The starting design is a 65-residue helical minibinder that lies across helices and neighbouring loops of dihydrofolate reductase.

Target sequence: MNGMSSLTTSEVVLVAAVAANGVIGADGGMPWHLPEDLRRFKALTMGHPMVMGRKTFEAIGRPLPGRRTIVVTRDRSWRHEGVESALDLGAALELAATDGVPIAVVGGGQIYTQAMPVATRLEVTHIDAAPDGDTFFPAIDPATWRESAHEQRDGYSFVTYVRRDGGQPDSAQVGVAGGSRARSSAQSG

Starting binder: MTHDELIRRYREATDDASPELMAAIARLLASSEEFRAALRRHGLSPSAVPLAADPDEFERIARSV

The two are predicted to dock like this:
Amino acid sequence: MNGMSSLTTSEVVLVAAVAANGVIGADGGMPWHLPEDLRRFKALTMGHPMVMGRKTFEAIGRPLPGRRTIVVTRDRSWRHEGVESALDLGAALELAATDGVPIAVVGGGQIYTQAMPVATRLEVTHIDAAPDGDTFFPAIDPATWRESAHEQRDGYSFVTYVRRDGGQPDSAQVGVAGGSRARSSAQSG
Amino acid sequence: MTHDELIRRYREATDDASPELMAAIARLLASSEEFRAALRRHGLSPSAVPLAADPDEFERIARSV
Repeated sequence: MNGMSSLTTSEVVLVAAVAANGVIGADGGMPWHLPEDLRRFKALTMGHPMVMGRKTFEAIGRPLPGRRTIVVTRDRSWRHEGVESALDLGAALELAATDGVPIAVVGGGQIYTQAMPVATRLEVTHIDAAPDGDTFFPAIDPATWRESAHEQRDGYSFVTYVRRDGGQPDSAQVGVAGGSRARSSAQSG
Repeated sequence: MTHDELIRRYREATDDASPELMAAIARLLASSEEFRAALRRHGLSPSAVPLAADPDEFERIARSV
């Protein structure tokens, strides 16, 4: 990997548990006791800045030990001890990038959707359940993303997705360049 | 200690919170639908709260109930 590139445009990794029908955040139908997923989540996030929406943070209720927590909220007055906030995803990613290591994006639905164009890797737990819910993980377009690892379990699987050869995340072209270069990256190649 | 009191302590804990507090949370998550319902009343998620626990300790306690 180009170390200078990694330091200036930190890797953005989406970490998610997703039901078979695409639902995320459906407590009543999602396994609350899945120790292997908890260990995997810890392994993927420990030592990395975590970016999340306010609702996701409130569902956890406190910052996660050992992990820098950055909450996206439009409320300038929102505060929580031990937590940084940012007004939008772009500002949150800029704050997170100061650590110079990959950034973990951990939800919720709107944050995942906003982060998908800039993500370089998806670490998804596919859960064999179809709970009722109104919040969904964004589509994982097979033209853009390919599986690089697949670990099957009884009732769930861990899948790593990376961009197909030649794919470039939109944010790698910088913000204003997004306006001028977004059209070149929107081509199917 | 009531479920409500335990949940308030969970919320107010700092990064140096007692391992005993987290063990109590893990035990109740594994054994008590009433506690899971109490978490929801407080706006917390039974599936999200375990992310704040030590996964190995959580598994040990969950297996013991």

The binder's fourth and fifth helices cover a hydrophobic patch that includes the target's Trp32, Leu38, Phe41, Ile60 and Leu64. To one side, the first helix and the loop after it meet target Arg62, while elsewhere binder Glu59 forms a salt bridge with target Arg39. All structures here are computed, and each change in binding reflects how a prediction model rates the mutant's interface, not a measurement.

## T14G in the first loop

Binder Thr14 hydrogen-bonds through its backbone to target Arg62. With T14G, the modelled interface deteriorates sharply, and the binder can no longer be placed reliably. Glycine could make the same bond, so the contacts offer no explanation, though extra flexibility may unsettle this particular loop sequence. The starting design stays.

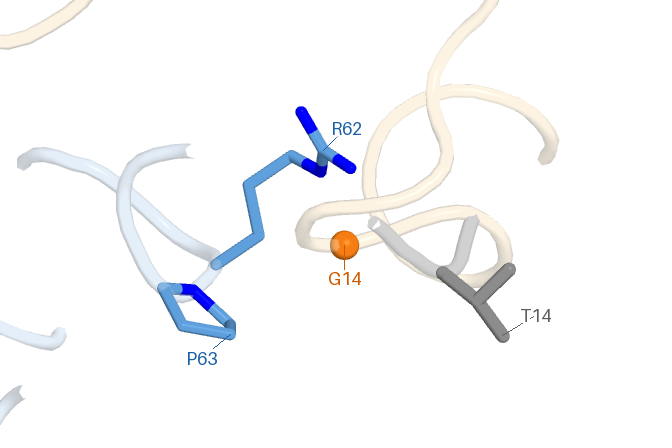
T14G is laid onto the earlier pose near target Arg62 and Pro63, with the old side chain gray, the new one orange and target residues blue. The close-ups each come from a single predicted structure, whose polar contacts are dashed; the text goes by what most predictions agree on, which may be fewer bonds.

## R11W in the first helix

R11W replaces an arginine that only grazes target Gly61 and Arg62. The change is predicted to be very damaging, and no convincing binding arrangement emerges. A bulky, rigid indole may be hard to accommodate beside this target loop.

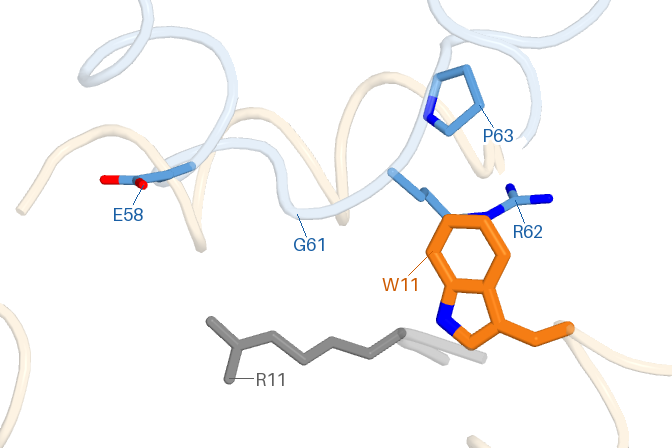
R11W is overlaid on the earlier pose beside target Glu58, Gly61, Arg62 and Pro63.

## D15T in the first loop

Binder Asp15 makes only glancing contact with target Arg62, Pro63 and Pro65. D15T is expected to enhance affinity, and this mutant becomes the best design so far. The backbones of binder Thr15 and Ala13 both gain hydrogen bonds to target Arg62, suggesting that the neutral, branched residue favors a loop shape that presents its main chain to the arginine.

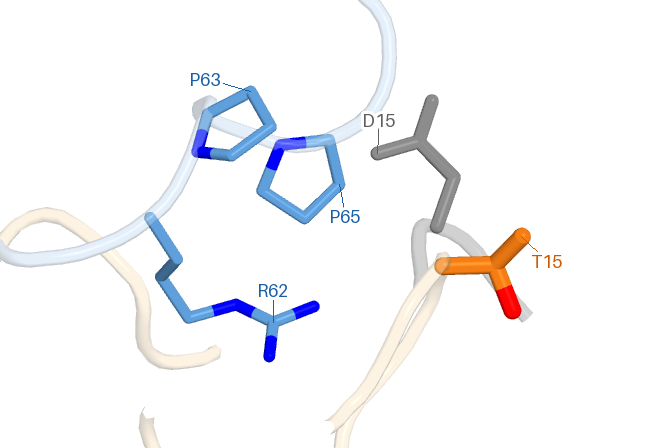
D15T is shown with target Arg62, Pro63 and Pro65.

## S47Y before the fourth helix

Binder Ser47 hydrogen-bonds to target Asp27 through both backbone and side chain, and rests against Trp32. S47Y is predicted to be tolerated, with no real gain, and is not kept. The tyrosine touches target Ala26, Asp27, Met30, Pro31 and Trp32 and hydrogen-bonds to the Met30 backbone. This broader contact may simply compensate for the lost bonds to Asp27.

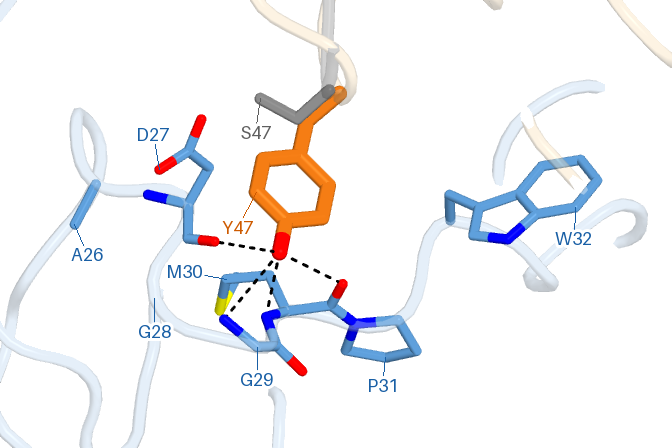
S47Y appears beside the target loop from Ala26 to Trp32.

## L51V in the fourth helix

L51V shortens a leucine nestled among target Phe41, Ile60 and Leu64. This is expected to hurt greatly. The mutant has no dependable placement on the target, perhaps because valine, shorter and branched next to the backbone, cannot fill the hydrophobic recess as leucine does.

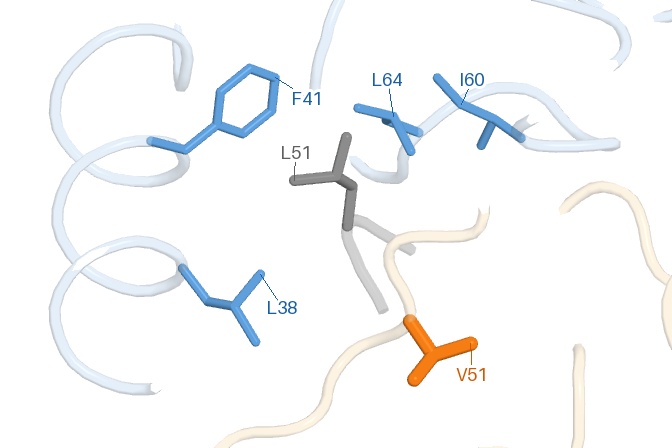
L51V is laid onto the earlier pose among target Leu38, Phe41, Ile60 and Leu64.

## P50K in the fourth helix

Binder Pro50 lies against target Leu38, and P50K exchanges its compact ring for a long, charged chain. The replacement is expected to reduce affinity severely. How the mutant would sit is uncertain, but a charge is probably costly against this nonpolar surface, and proline's backbone constraint may also be missed.

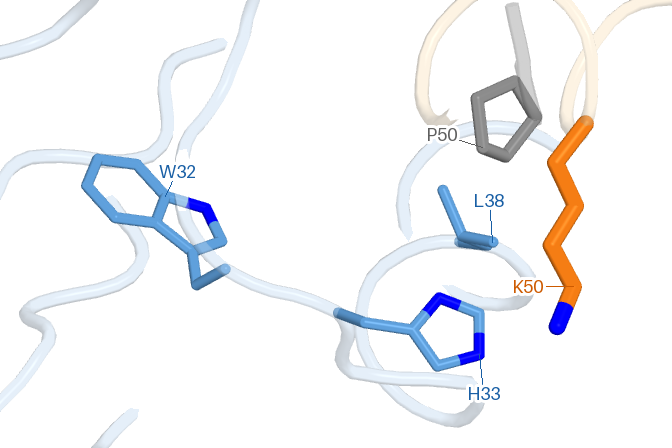
P50K is shown near target Trp32, His33 and Leu38.

## F58N in the fifth helix

The ring of binder Phe58 contacts target Trp32, His33 and Leu38. When F58N substitutes a small amide, the modelled interface deteriorates badly. Asparagine finds no lasting partner, the binder shifts, and its Pro46, Pro55 and Glu59 lose contact with target Asp27, Lys42 and Pro35, respectively. The ring thus appears to anchor more than its immediate surroundings.

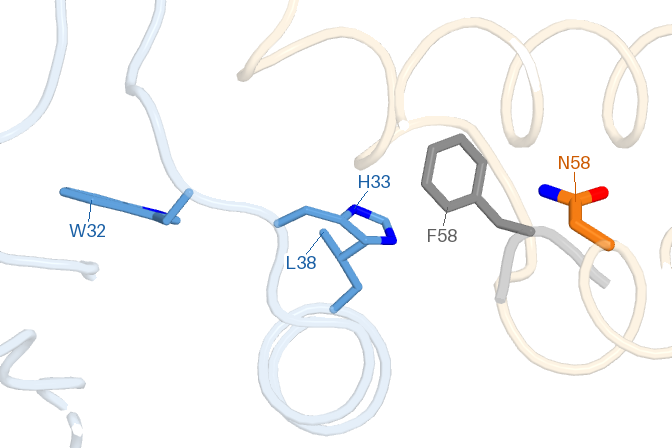
F58N is shown with target Trp32, His33 and Leu38.

## A23E in the second helix

A23E adds a negative charge at a binder position with no persistent target contact. The modelled interface is essentially unchanged, and alanine is retained. Glutamate also stays clear of the target, which probably explains the indifference.

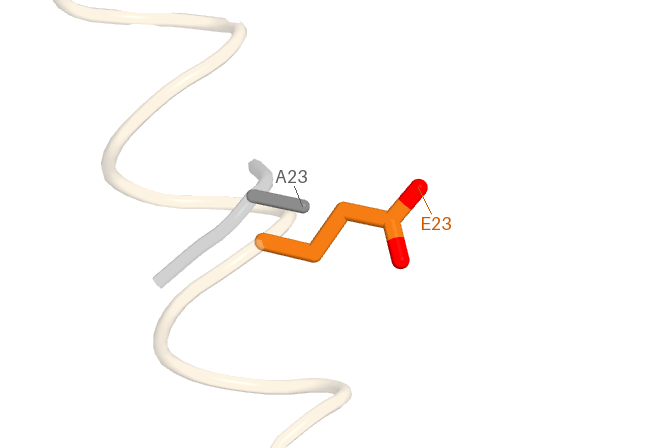
A23E is shown with no target residue close enough to draw.

## A52M in the fourth helix

Binder Ala52 sits against target Arg62. Lengthening it through A52M is predicted to be highly damaging. No trustworthy pose results, and a plausible reason is that the gap admits a methyl group but not methionine's longer chain.

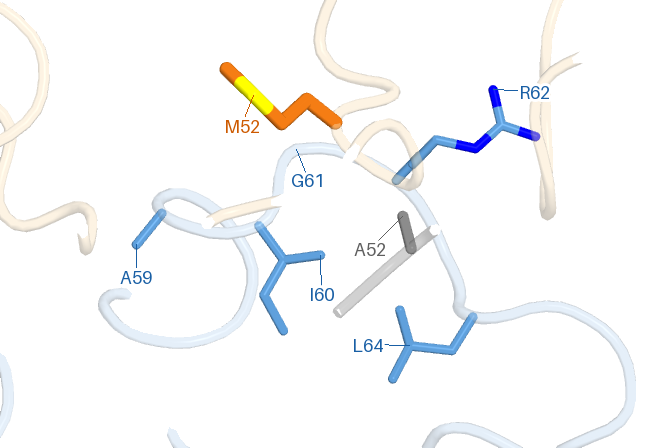
A52M is overlaid on the earlier pose near target Ala59 to Arg62 and Leu64.

## F58S in the fifth helix

F58S puts serine in place of the ring that spans target Trp32, His33 and Leu38. Predicted affinity falls steeply. The serine makes no stable contact, and although binder Ser47 now reaches target Gly29 and Met30, binder Tyr10 and Pro46 lose their packing against target Gly61 and Asp27. Like asparagine, serine seems too small and polar to stand in for the ring.

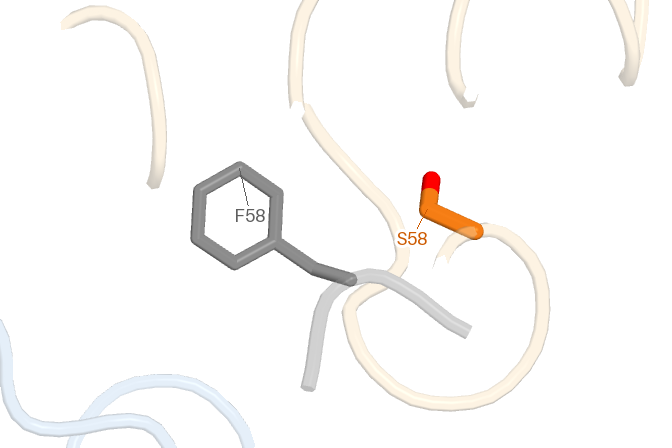
F58S is shown with the old binder laid onto the new pose and no target residue close enough to draw.

## Y10I in the first helix

Binder Tyr10 leans on target Gly61 and Arg62, hydrogen-bonds to the Ile60 backbone, and bonds through its own backbone to Arg62. Y10I is expected to hurt severely, leaving the binder's position in doubt. Isoleucine lacks both the flat ring and the hydroxyl, which likely suit the exposed main chain of this target loop.

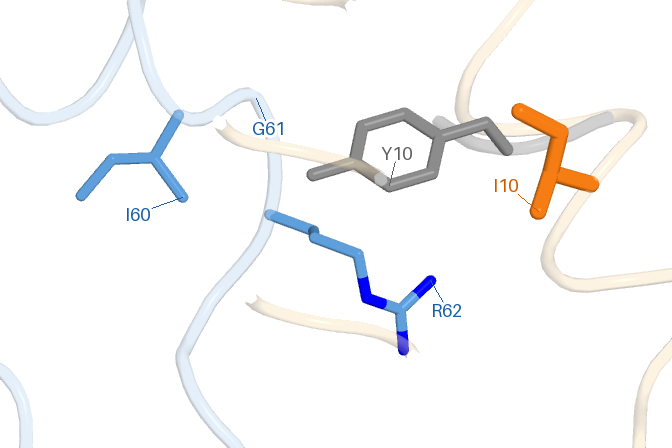
Y10I is laid onto the earlier pose beside target Ile60, Gly61 and Arg62.

## L51I in the fourth helix

L51I moves the branch point of the side chain that contacts target Phe41, Ile60 and Leu64. The modelled interface deteriorates greatly. Isoleucine still meets Phe41 and Leu64 but trades Ile60 for Leu38. Taken with valine, this suggests that the recess selects for leucine's shape as well as its hydrophobicity.

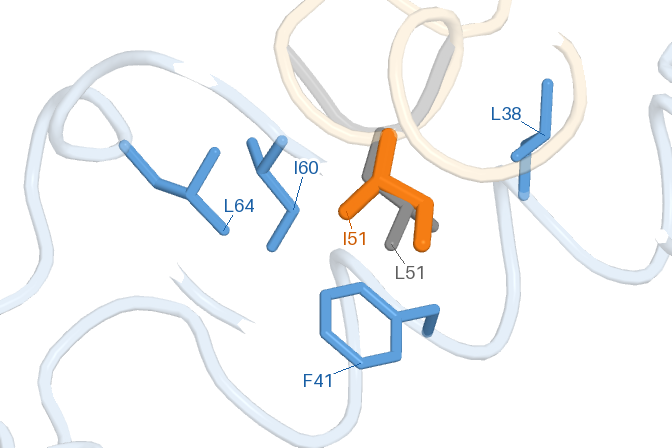
L51I is shown among target Leu38, Phe41, Ile60 and Leu64.

## A48I in the fourth helix

The methyl of binder Ala48 fits against target Ala59 and Ile60. A48I is expected to reduce affinity substantially. Isoleucine touches target Ala26 and Ile60, and binder Ser45 also engages Ala26, but binder Tyr10, Pro46 and Leu51 each lose a contact. The added bulk probably wedges a close-fitting region apart.

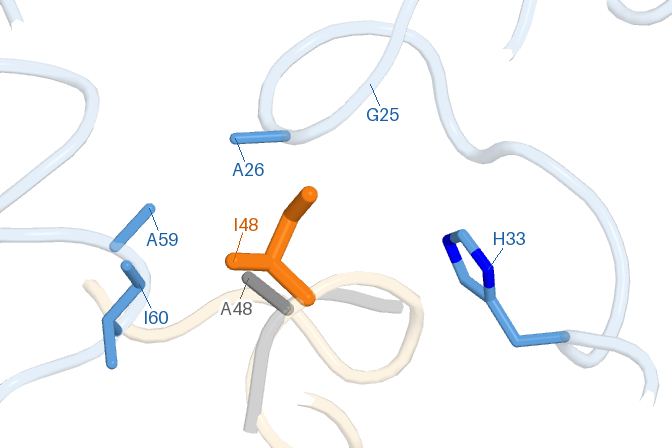
A48I appears with target Gly25, Ala26, His33, Ala59 and Ile60.

## R11Q in the first helix

In the best design so far, binder Arg11 just brushes target Gly61. R11Q is expected to hurt. Glutamine brushes the same residue, while contacts change elsewhere: binder Asp54 gains a salt bridge to target Lys42, for instance, and binder Leu51 parts from target Ile60. The local contacts do not explain the preference for arginine.

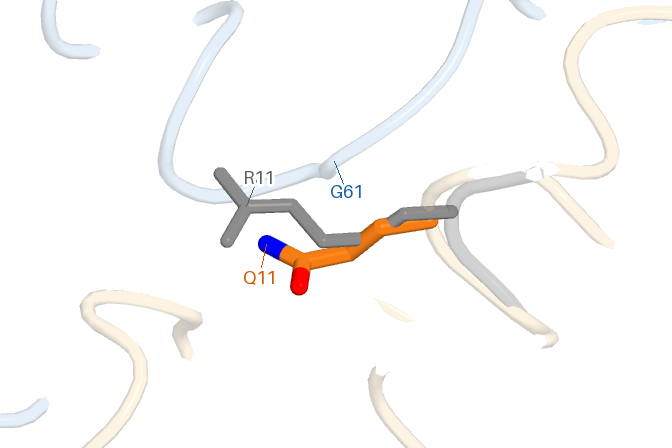
R11Q is shown beside target Gly61.

## P46F before the fourth helix

Binder Pro46 rests on target Asp27, and P46F introduces an aromatic ring there. The replacement is predicted to be strongly damaging. Phenylalanine contacts target Asp27 and Trp32 and makes a backbone hydrogen bond to Asp27, yet binder Leu51 loses target Ile60. Proline's rigidity may help seat the following helix, a role that extra contacts would not replace.

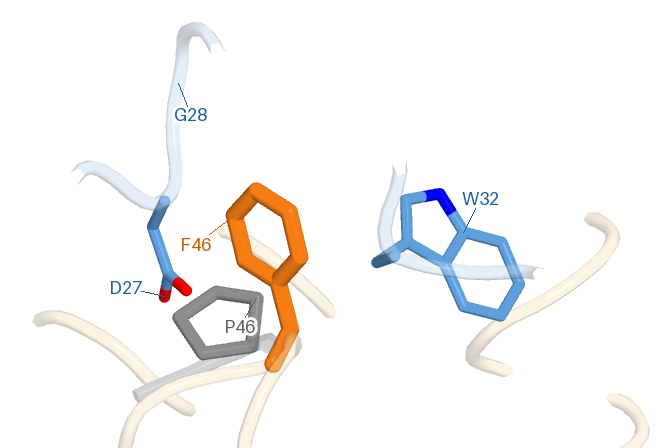
P46F is shown with target Asp27, Gly28 and Trp32.

## T14G beside Thr15

With D15T in place, binder Thr14 only skims target Arg62 and Glu81. Here T14G is predicted to be advantageous, and the mutant becomes the best design so far. The backbones of binder Gly14 and Ala52 now hydrogen-bond to target Arg62, binder Ala13 gives up its bond, and Thr15 settles against target Pro63 and Pro65. Glycine may let the loop bend into this arrangement. The two T14G mutants differ only at position 15, so that neighbour decides the predicted effect.

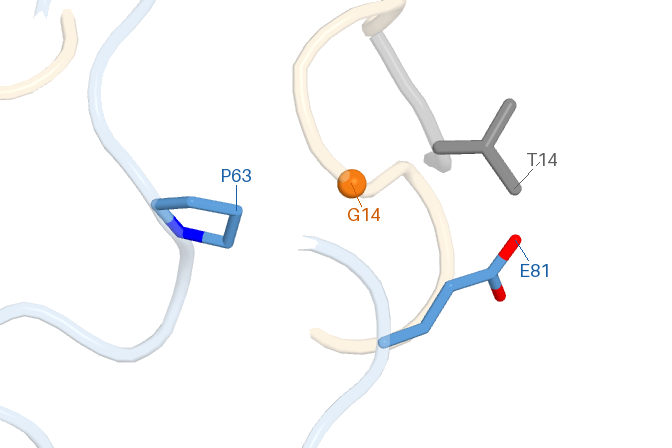
T14G is shown near target Pro63 and Glu81.

## L44M before the fourth helix

Binder Leu44 lightly touches the target stretch from Glu58 to Gly61. After L44M, the modelled interface deteriorates markedly. Methionine makes the same faint contacts and binder Arg40 gains a hydrogen bond to the backbone of target Gly28, but binder Leu29 and Ala30 leave target Trp32. Leucine may support the internal packing that positions the second helix.

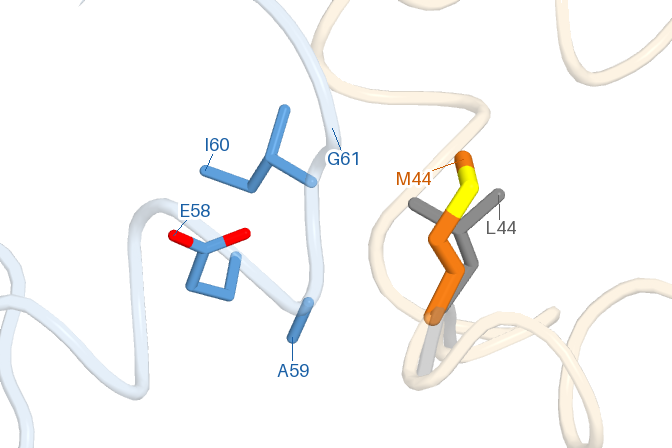
L44M appears beside target Glu58, Ala59, Ile60 and Gly61.

## I25V in the second helix

I25V trims one carbon from a binder residue that has no sustained contact with the target. It is expected to reduce affinity. Valine makes no such contact either, but binder Leu29 and Ala30 again lose target Trp32, hinting at an indirect effect through the binder's fold.

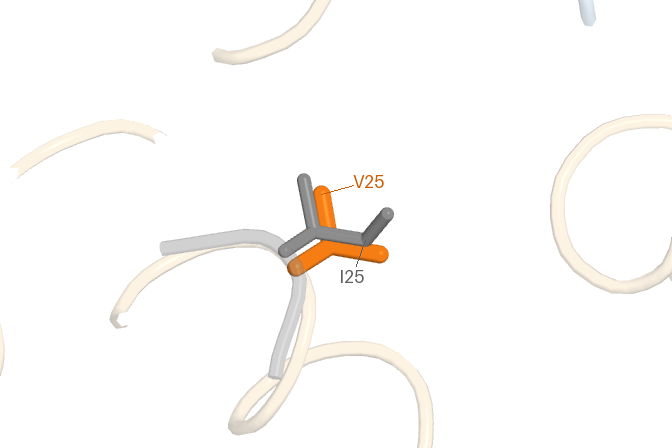
I25V is shown with no target residue near enough to include.

## What the target favors

The best design overall is T14G/D15T, whose interface is modelled with confidence and is greatly improved over the start.

Final binder: MTHDELIRRYREAGTDASPELMAAIARLLASSEEFRAALRRHGLSPSAVPLAADPDEFERIARSV

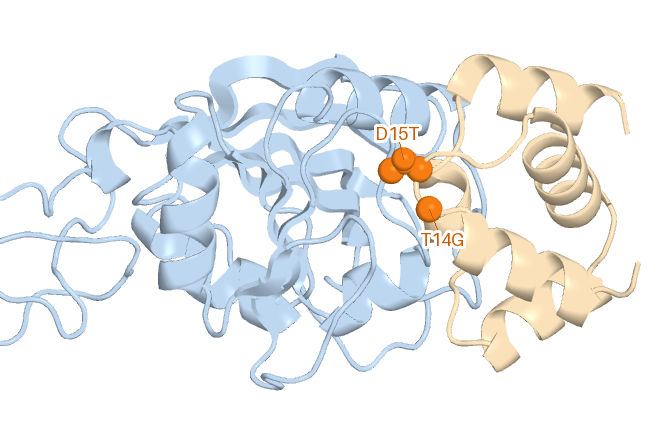
The final complex shows the target in pale blue and the binder in pale orange, with the T14G/D15T replacements as orange spheres.

The predictions favor a closely fitted hydrophobic centre, with binder Phe58 against target Trp32, His33 and Leu38, and binder Leu51 against target Phe41 and Ile60. Around these, they favor small alanines at binder positions 48 and 52 and prolines at 46 and 50. Along the target loop from Ile60 to Pro65, the preferred binder offers the ring and hydroxyl of Tyr10, backbone hydrogen bonds to target Arg62, and threonine at 15, with glycine at 14 helping beside threonine but not aspartate. Binder Asp56 and Glu59 pair with target Arg39, although no mutant tests them.

The predictions disfavor small polar residues at binder position 58, branching next to the backbone at 51, bulk at 46, 48 or 52, and lysine at 50. Positions 23 and 47 tolerate the replacements tried, whereas Arg11, Ile25 and Leu44 appear best left alone despite having little or no contact with the target.